# Fitting a helical minibinder to a VRR-NUC domain-containing protein

A leucine on one helix of the target, a VRR-NUC domain-containing protein, formed a nonpolar spot in a site rich in charged side chains. A 67-residue minibinder was modelled against this site and mutated in successive rounds, each built on the best design so far. All structures and binding effects here were computed, and experiments might show something different.

Target sequence: MTTIKEKIPSEHHEQALFVQWFRRTYPGVLIHSIPNGGHRSKSAAVALKVEGTVAGIPDLFIPAWRLWIEMKRIKGGIVSPDQKKIIEYLKSVGYQVIVCKGFLHAKEQIEQFDVKK

Starting binder: SEELRRQERALLREFMRIQEIAEDGDNEITLRLIDYLKKKADREKNRVLRADIEDAIQLLRGIIAAR

That leucine, target Leu104, touched Met16 on the binder's first helix and Leu59 on its third. Around it, binder Arg13, Asp24 and Asp55 formed salt bridges with target Glu108, Lys75 and Arg24, respectively.

## Round 1: p.Ala66Ser

Binder Ala66, at the end of helix 3, grazed target Glu6. Serine left predicted affinity about the same and was not kept. Its added hydroxyl found no steady partner.

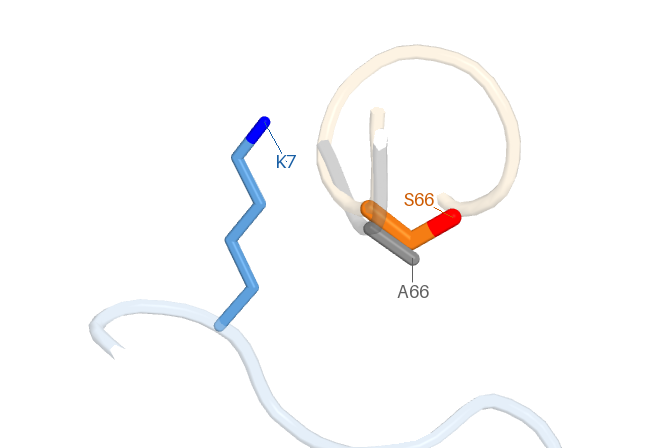
Mutation p.Ala66Ser near target Lys7, with the old side chain gray, the new one orange and the target blue. These views use one predicted model apiece and draw its polar contacts as dashes; some don't hold up in repeat predictions, and the text doesn't count them.

## Round 2: p.Glu8Asp + p.Gln19Glu

On helix 1, binder Glu8 lay near the similarly charged target Glu111, while Gln19 hydrogen-bonded to target Glu14 and rested against Ile74. The pair was predicted to destabilize the complex severely, and no reliable pose emerged. Placing an acid beside target Glu14 may have turned attraction into repulsion, although neither mutation was tested alone.

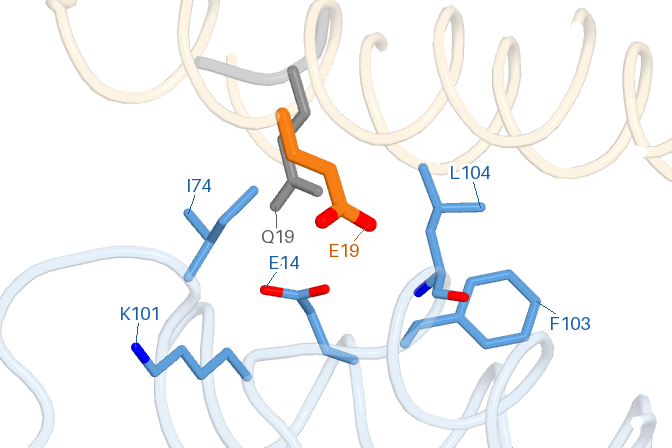
Mutation p.Gln19Glu overlaid on the earlier pose, near target Glu14, Ile74 and Leu104.

## Round 3: p.Leu12Val + p.Glu23Gln

Binder Leu12, on helix 1, leaned against target Lys107 and Glu108. Further along, Glu23 paired with target Arg73 but lay near Glu14. The calculation was largely indifferent, so the starting design stayed. Val12 retained only target Lys107, and Gln23 brushed target Ile74. A new contact between binder Phe15 and target Leu104 may have offset the lost salt bridges.

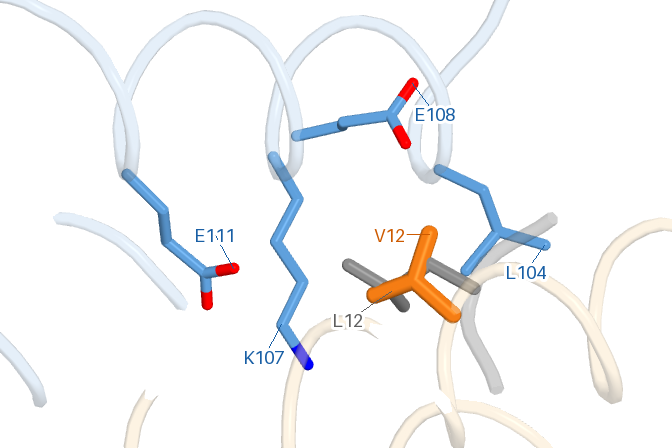
Mutation p.Leu12Val beside target Leu104, Lys107 and Glu108.

## Round 4: p.Leu12Asn

Asparagine next replaced the binder leucine that touched target Lys107 and Glu108. This variant was predicted to bind better and became the best design so far.

The pose shifted, with Asn12 lying against target Leu104 and hydrogen-bonding to its backbone. Binder Phe15 also reached Leu104, Met16 gained target Glu108, and Arg5 paired with target Asp114, while binder Arg9 and Arg13 lost contacts. The short amide probably fixed helix 1 through a directional bond that leucine's side chain could not make.

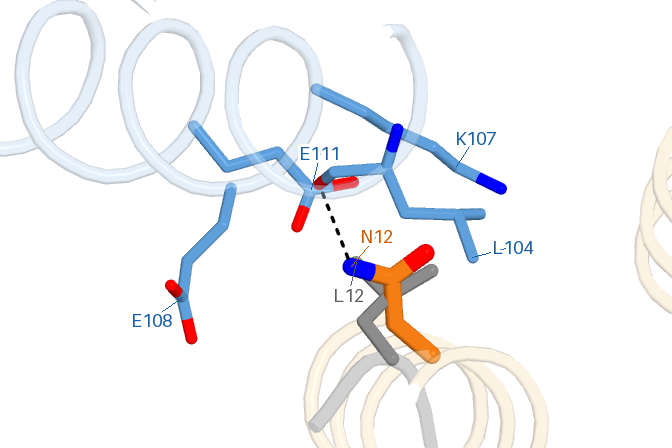
Mutation p.Leu12Asn beside target Leu104, Lys107 and Glu108.

## Round 5: p.Gly62Arg

Binder Gly62, in helix 3, lightly touched target His13. The calculation strongly disfavored arginine here. Although it contacted target His13 and Leu17 and bonded to the His13 backbone, binder Gln58 lost its own backbone hydrogen bond to His13, and Leu59 left target Glu14. The bulky side chain probably displaced the helix.

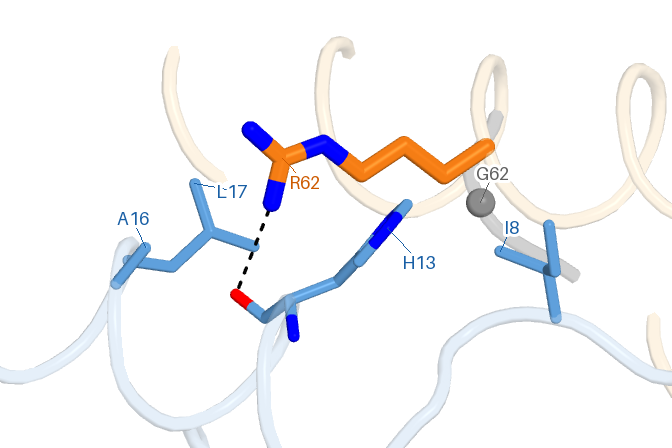
Mutation p.Gly62Arg near target His13 and Leu17.

## Round 6: p.Arg32Glu + p.Ala66Asp

Binder Arg32, on helix 2, had no lasting target contact, and Ala66 now skimmed target Lys7. Predicted binding hardly changed, and neither mutation was retained. Glu32 stayed out of the interface, while Asp66 hydrogen-bonded to target Ser10 without evident benefit.

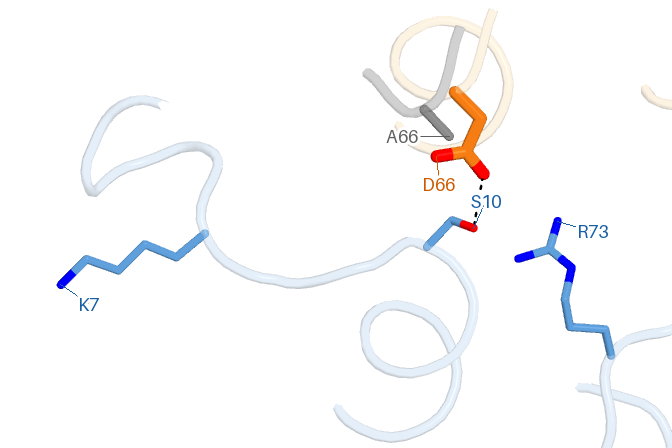
Mutation p.Ala66Asp near target Lys7, Ser10 and Arg73.

## Round 7: p.Gly62Gln

Glutamine replaced the binder glycine beside target His13. Predicted affinity was lower. Gln62 settled against His13, but the backbone bond from binder Gln58 disappeared again, suggesting that this spot had little room for a long side chain.

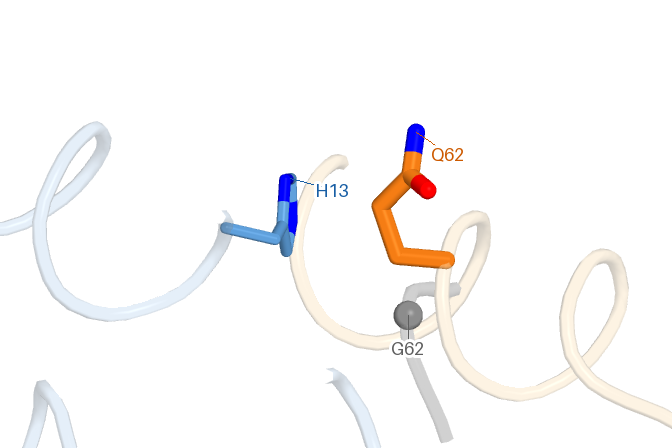
Mutation p.Gly62Gln beside target His13.

## Round 8: p.Met16Leu + p.Glu23Met

Binder Met16 spanned target Leu104, His105 and Glu108, while Glu23 remained near target Glu14. Together, the mutations were expected to hurt. Leu16 reached only target Leu104, and Met23 met target Ile8. The bond from binder Gln19 to target Glu14 vanished, as did the salt bridge from binder Asp52 to target Lys107. Leucine's shorter reach may have contributed, but its effect was not isolated.

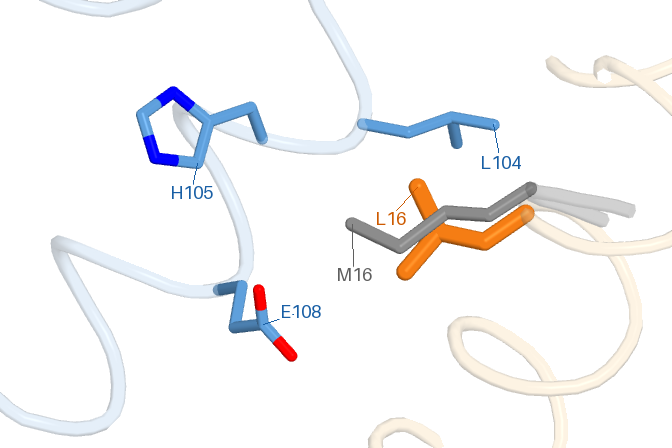
Mutation p.Met16Leu near target Leu104, His105 and Glu108.

## Round 9: p.Arg9Met + p.Arg67Lys

Binder Arg9, in helix 1, and the terminal Arg67 made glancing contacts with target Glu111 and Lys7, respectively. The variant was predicted to bind far worse. It could not be placed with confidence, a result those faint contacts did not explain.

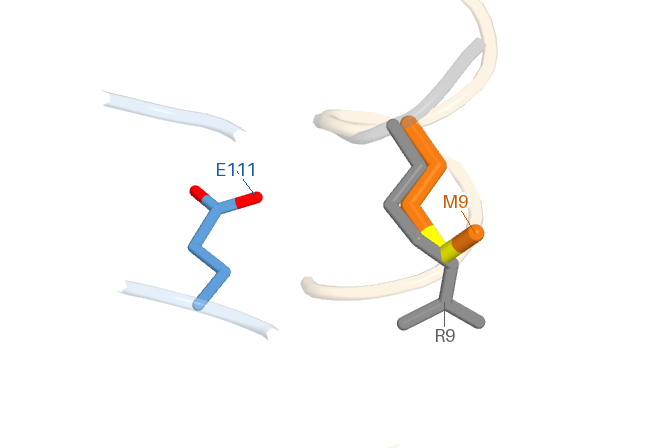
Mutation p.Arg9Met overlaid on the earlier pose, near target Glu111.

## Round 10: p.Asn12Val

Binder Asn12 hydrogen-bonded to the backbone of target Leu104. Exchanging it for valine was predicted to destabilize the complex. Val12 touched target Lys107 instead, and binder Gln19 lost contact with Leu104. Valine is similar in size but nonpolar, so the amide's bond was probably what mattered.

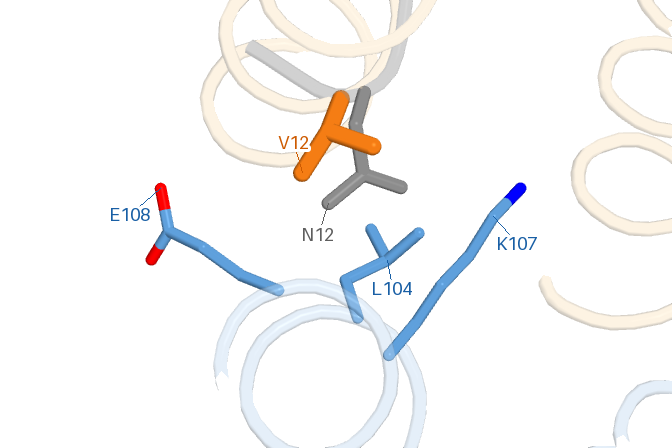
Mutation p.Asn12Val beside target Leu104 and Lys107.

## Round 11: p.Glu23Lys

This mutation reversed the charge of binder Glu23, which sat near the acidic target Glu14. Predicted affinity was much lower, and the pose became uncertain. Target Arg73 and Lys75 also bordered this region, so a positive charge may have created more repulsion than it relieved.

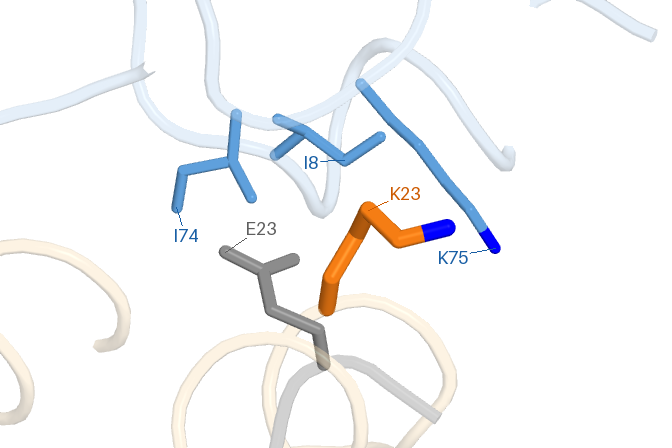
Mutation p.Glu23Lys near target Ile8, Ile74 and Lys75.

## Round 12: p.Arg5Met + p.Asn12Gln

On helix 1, binder Arg5 formed a salt bridge with target Asp114, and Asn12 bonded to target Leu104. The combination was heavily disfavored by the calculation and gave no dependable pose. The missing charge, an amide extended by one carbon, or both could have been responsible.

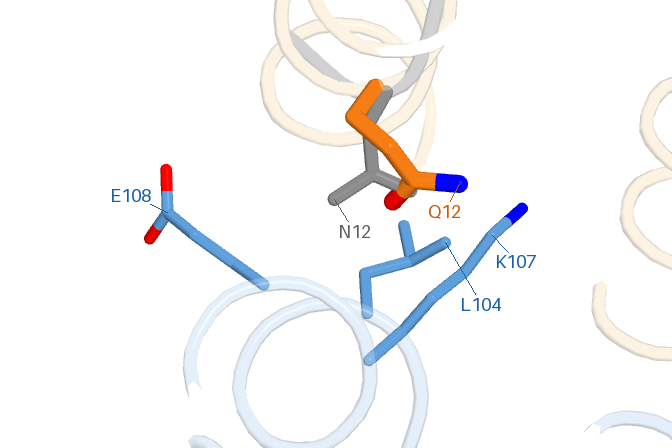
Mutation p.Asn12Gln overlaid on the earlier pose, near target Leu104 and Lys107.

## Round 13: p.Arg9Gln + p.Glu23Arg

Binder Arg9 just reached target Glu111, and Glu23 neighbored target Glu14. These mutations were expected to hurt badly, leaving the binder's placement unresolved. The result fit an aversion to positive charge at position 23, though losing Arg9 could also have mattered.

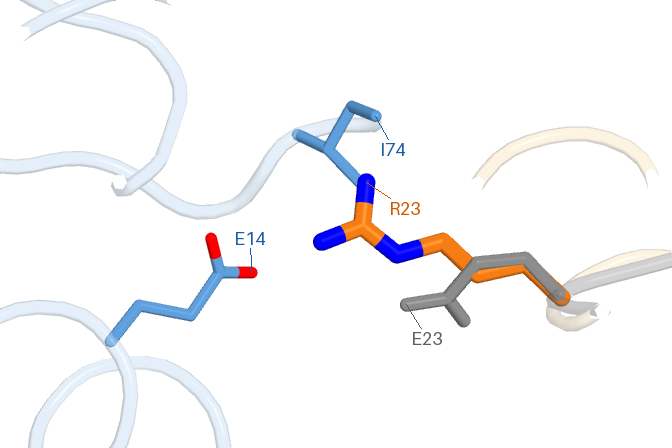
Mutation p.Glu23Arg overlaid on the earlier pose, near target Glu14 and Ile74.

## Round 14: p.Asp55Gly + p.Arg67Lys

From helix 3, binder Asp55 engaged the target through a hydrogen bond to Gln20, a salt bridge to Arg24 and contact with Phe103. Binder Arg67 grazed target Lys7. Far worse binding was predicted, with no trustworthy pose. Glycine removes those side-chain interactions and tends to loosen helices, but p.Arg67Lys also appeared in the disfavored round 9 pair, so the cause remained open.

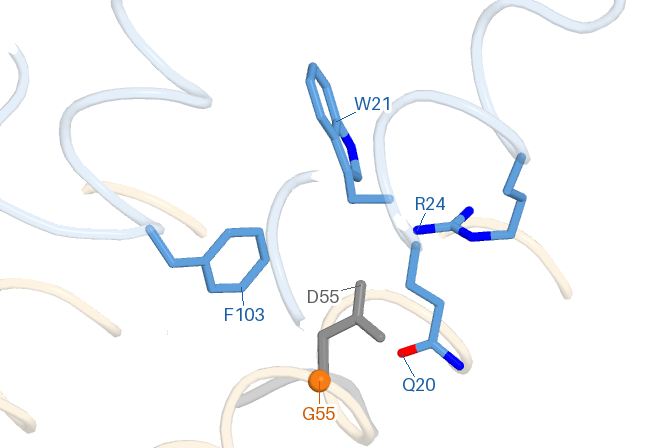
Mutation p.Asp55Gly near target Gln20, Arg24 and Phe103.

## Round 15: p.Met16Trp

Tryptophan replaced the binder methionine lying across target Leu104, His105 and Glu108. It was predicted to destabilize the complex greatly. The ring touched target Ile74, Leu104 and His105, but binder Gln19 and Arg5 lost their links to target Glu14 and Asp114. Its rigid bulk probably pushed helix 1 out of position.

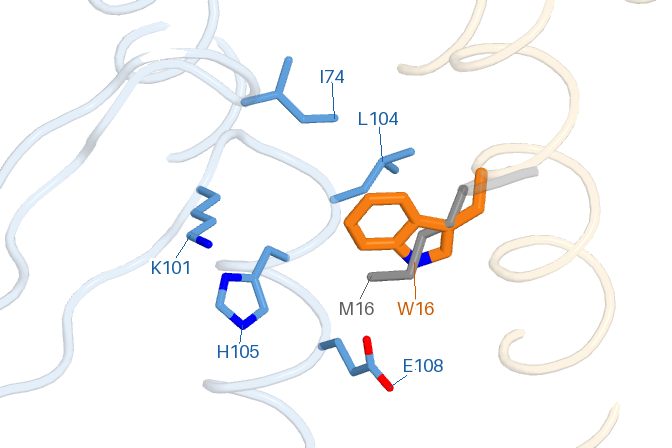
Mutation p.Met16Trp near target Ile74, Leu104 and His105.

## Round 16: p.Glu8Gln + p.Ala66Ser

Binder Glu8 still lay near the negative charge of target Glu111, and Ala66 brushed target Lys7. The calculation favored this pair, which joined Asn12 in the best design so far.

Gln8 made no steady contact, Ser66 formed a backbone hydrogen bond to target Lys7, and binder Arg5 lost its salt bridge. Relief of repulsion at position 8 was a plausible reason, since p.Ala66Ser alone had been neutral. That test preceded the shift in pose, however, so neither mutation could take sole credit.

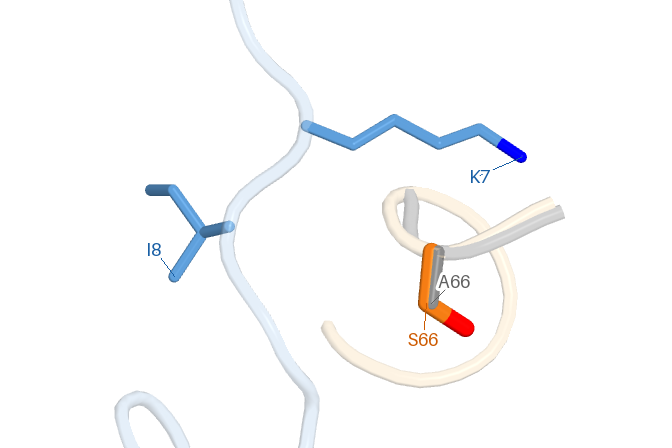
Mutation p.Ala66Ser beside target Lys7 and Ile8.

## Round 17: p.Met16Gln + p.Ala51Pro

Binder Met16 rested on target Leu104 and Glu108, and Ala51, in helix 3, on target Arg24. Predicted affinity fell sharply, and the pair was dropped. Gln16 still touched target Leu104 and hydrogen-bonded to Glu108, while Pro51 retained target Arg24, so the contacts explained little. Proline may have strained the helix, or a polar amide may have suited the leucine poorly.

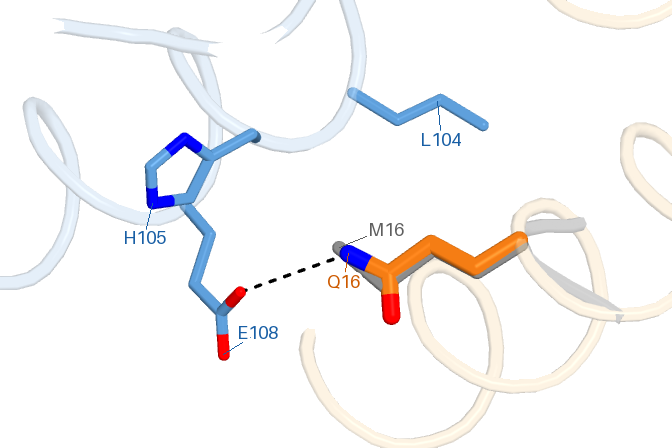
Mutation p.Met16Gln near target Leu104, His105 and Glu108.

## The final design and what the target wants

The best design overall carried p.Glu8Gln + p.Leu12Asn + p.Ala66Ser. It had a confidently modelled interface and was predicted to bind far better than the starting binder.

Final binder: SEELRRQQRALNREFMRIQEIAEDGDNEITLRLIDYLKKKADREKNRVLRADIEDAIQLLRGIIASR

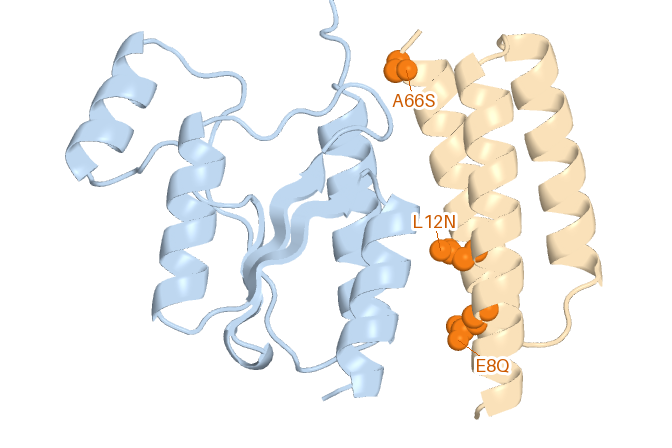
The final complex, with the target pale blue, the binder pale orange and the mutated side chains as orange spheres.

The predictions favored surrounding target Leu104 with the binder's nonpolar Phe15, Met16 and Leu59, and bonding to its backbone through the short amide of Asn12. Around this core, the favored design used a neutral amide, Gln19, against target Glu14, and the acids Asp24, Asp52 and Asp55 against target Lys75, Lys107 and Arg24. At the edges, the calculation preferred binder Gln8 and Ser66 as a pair.

The clearest things to avoid in the binder, by these predictions, were long side chains in place of Gly62, tryptophan at 16, valine in place of Asn12 and positive charge at 23. Replacing Arg9, Gln19 or Asp55, or putting proline at 51, also looked risky, although that evidence came only from paired mutations.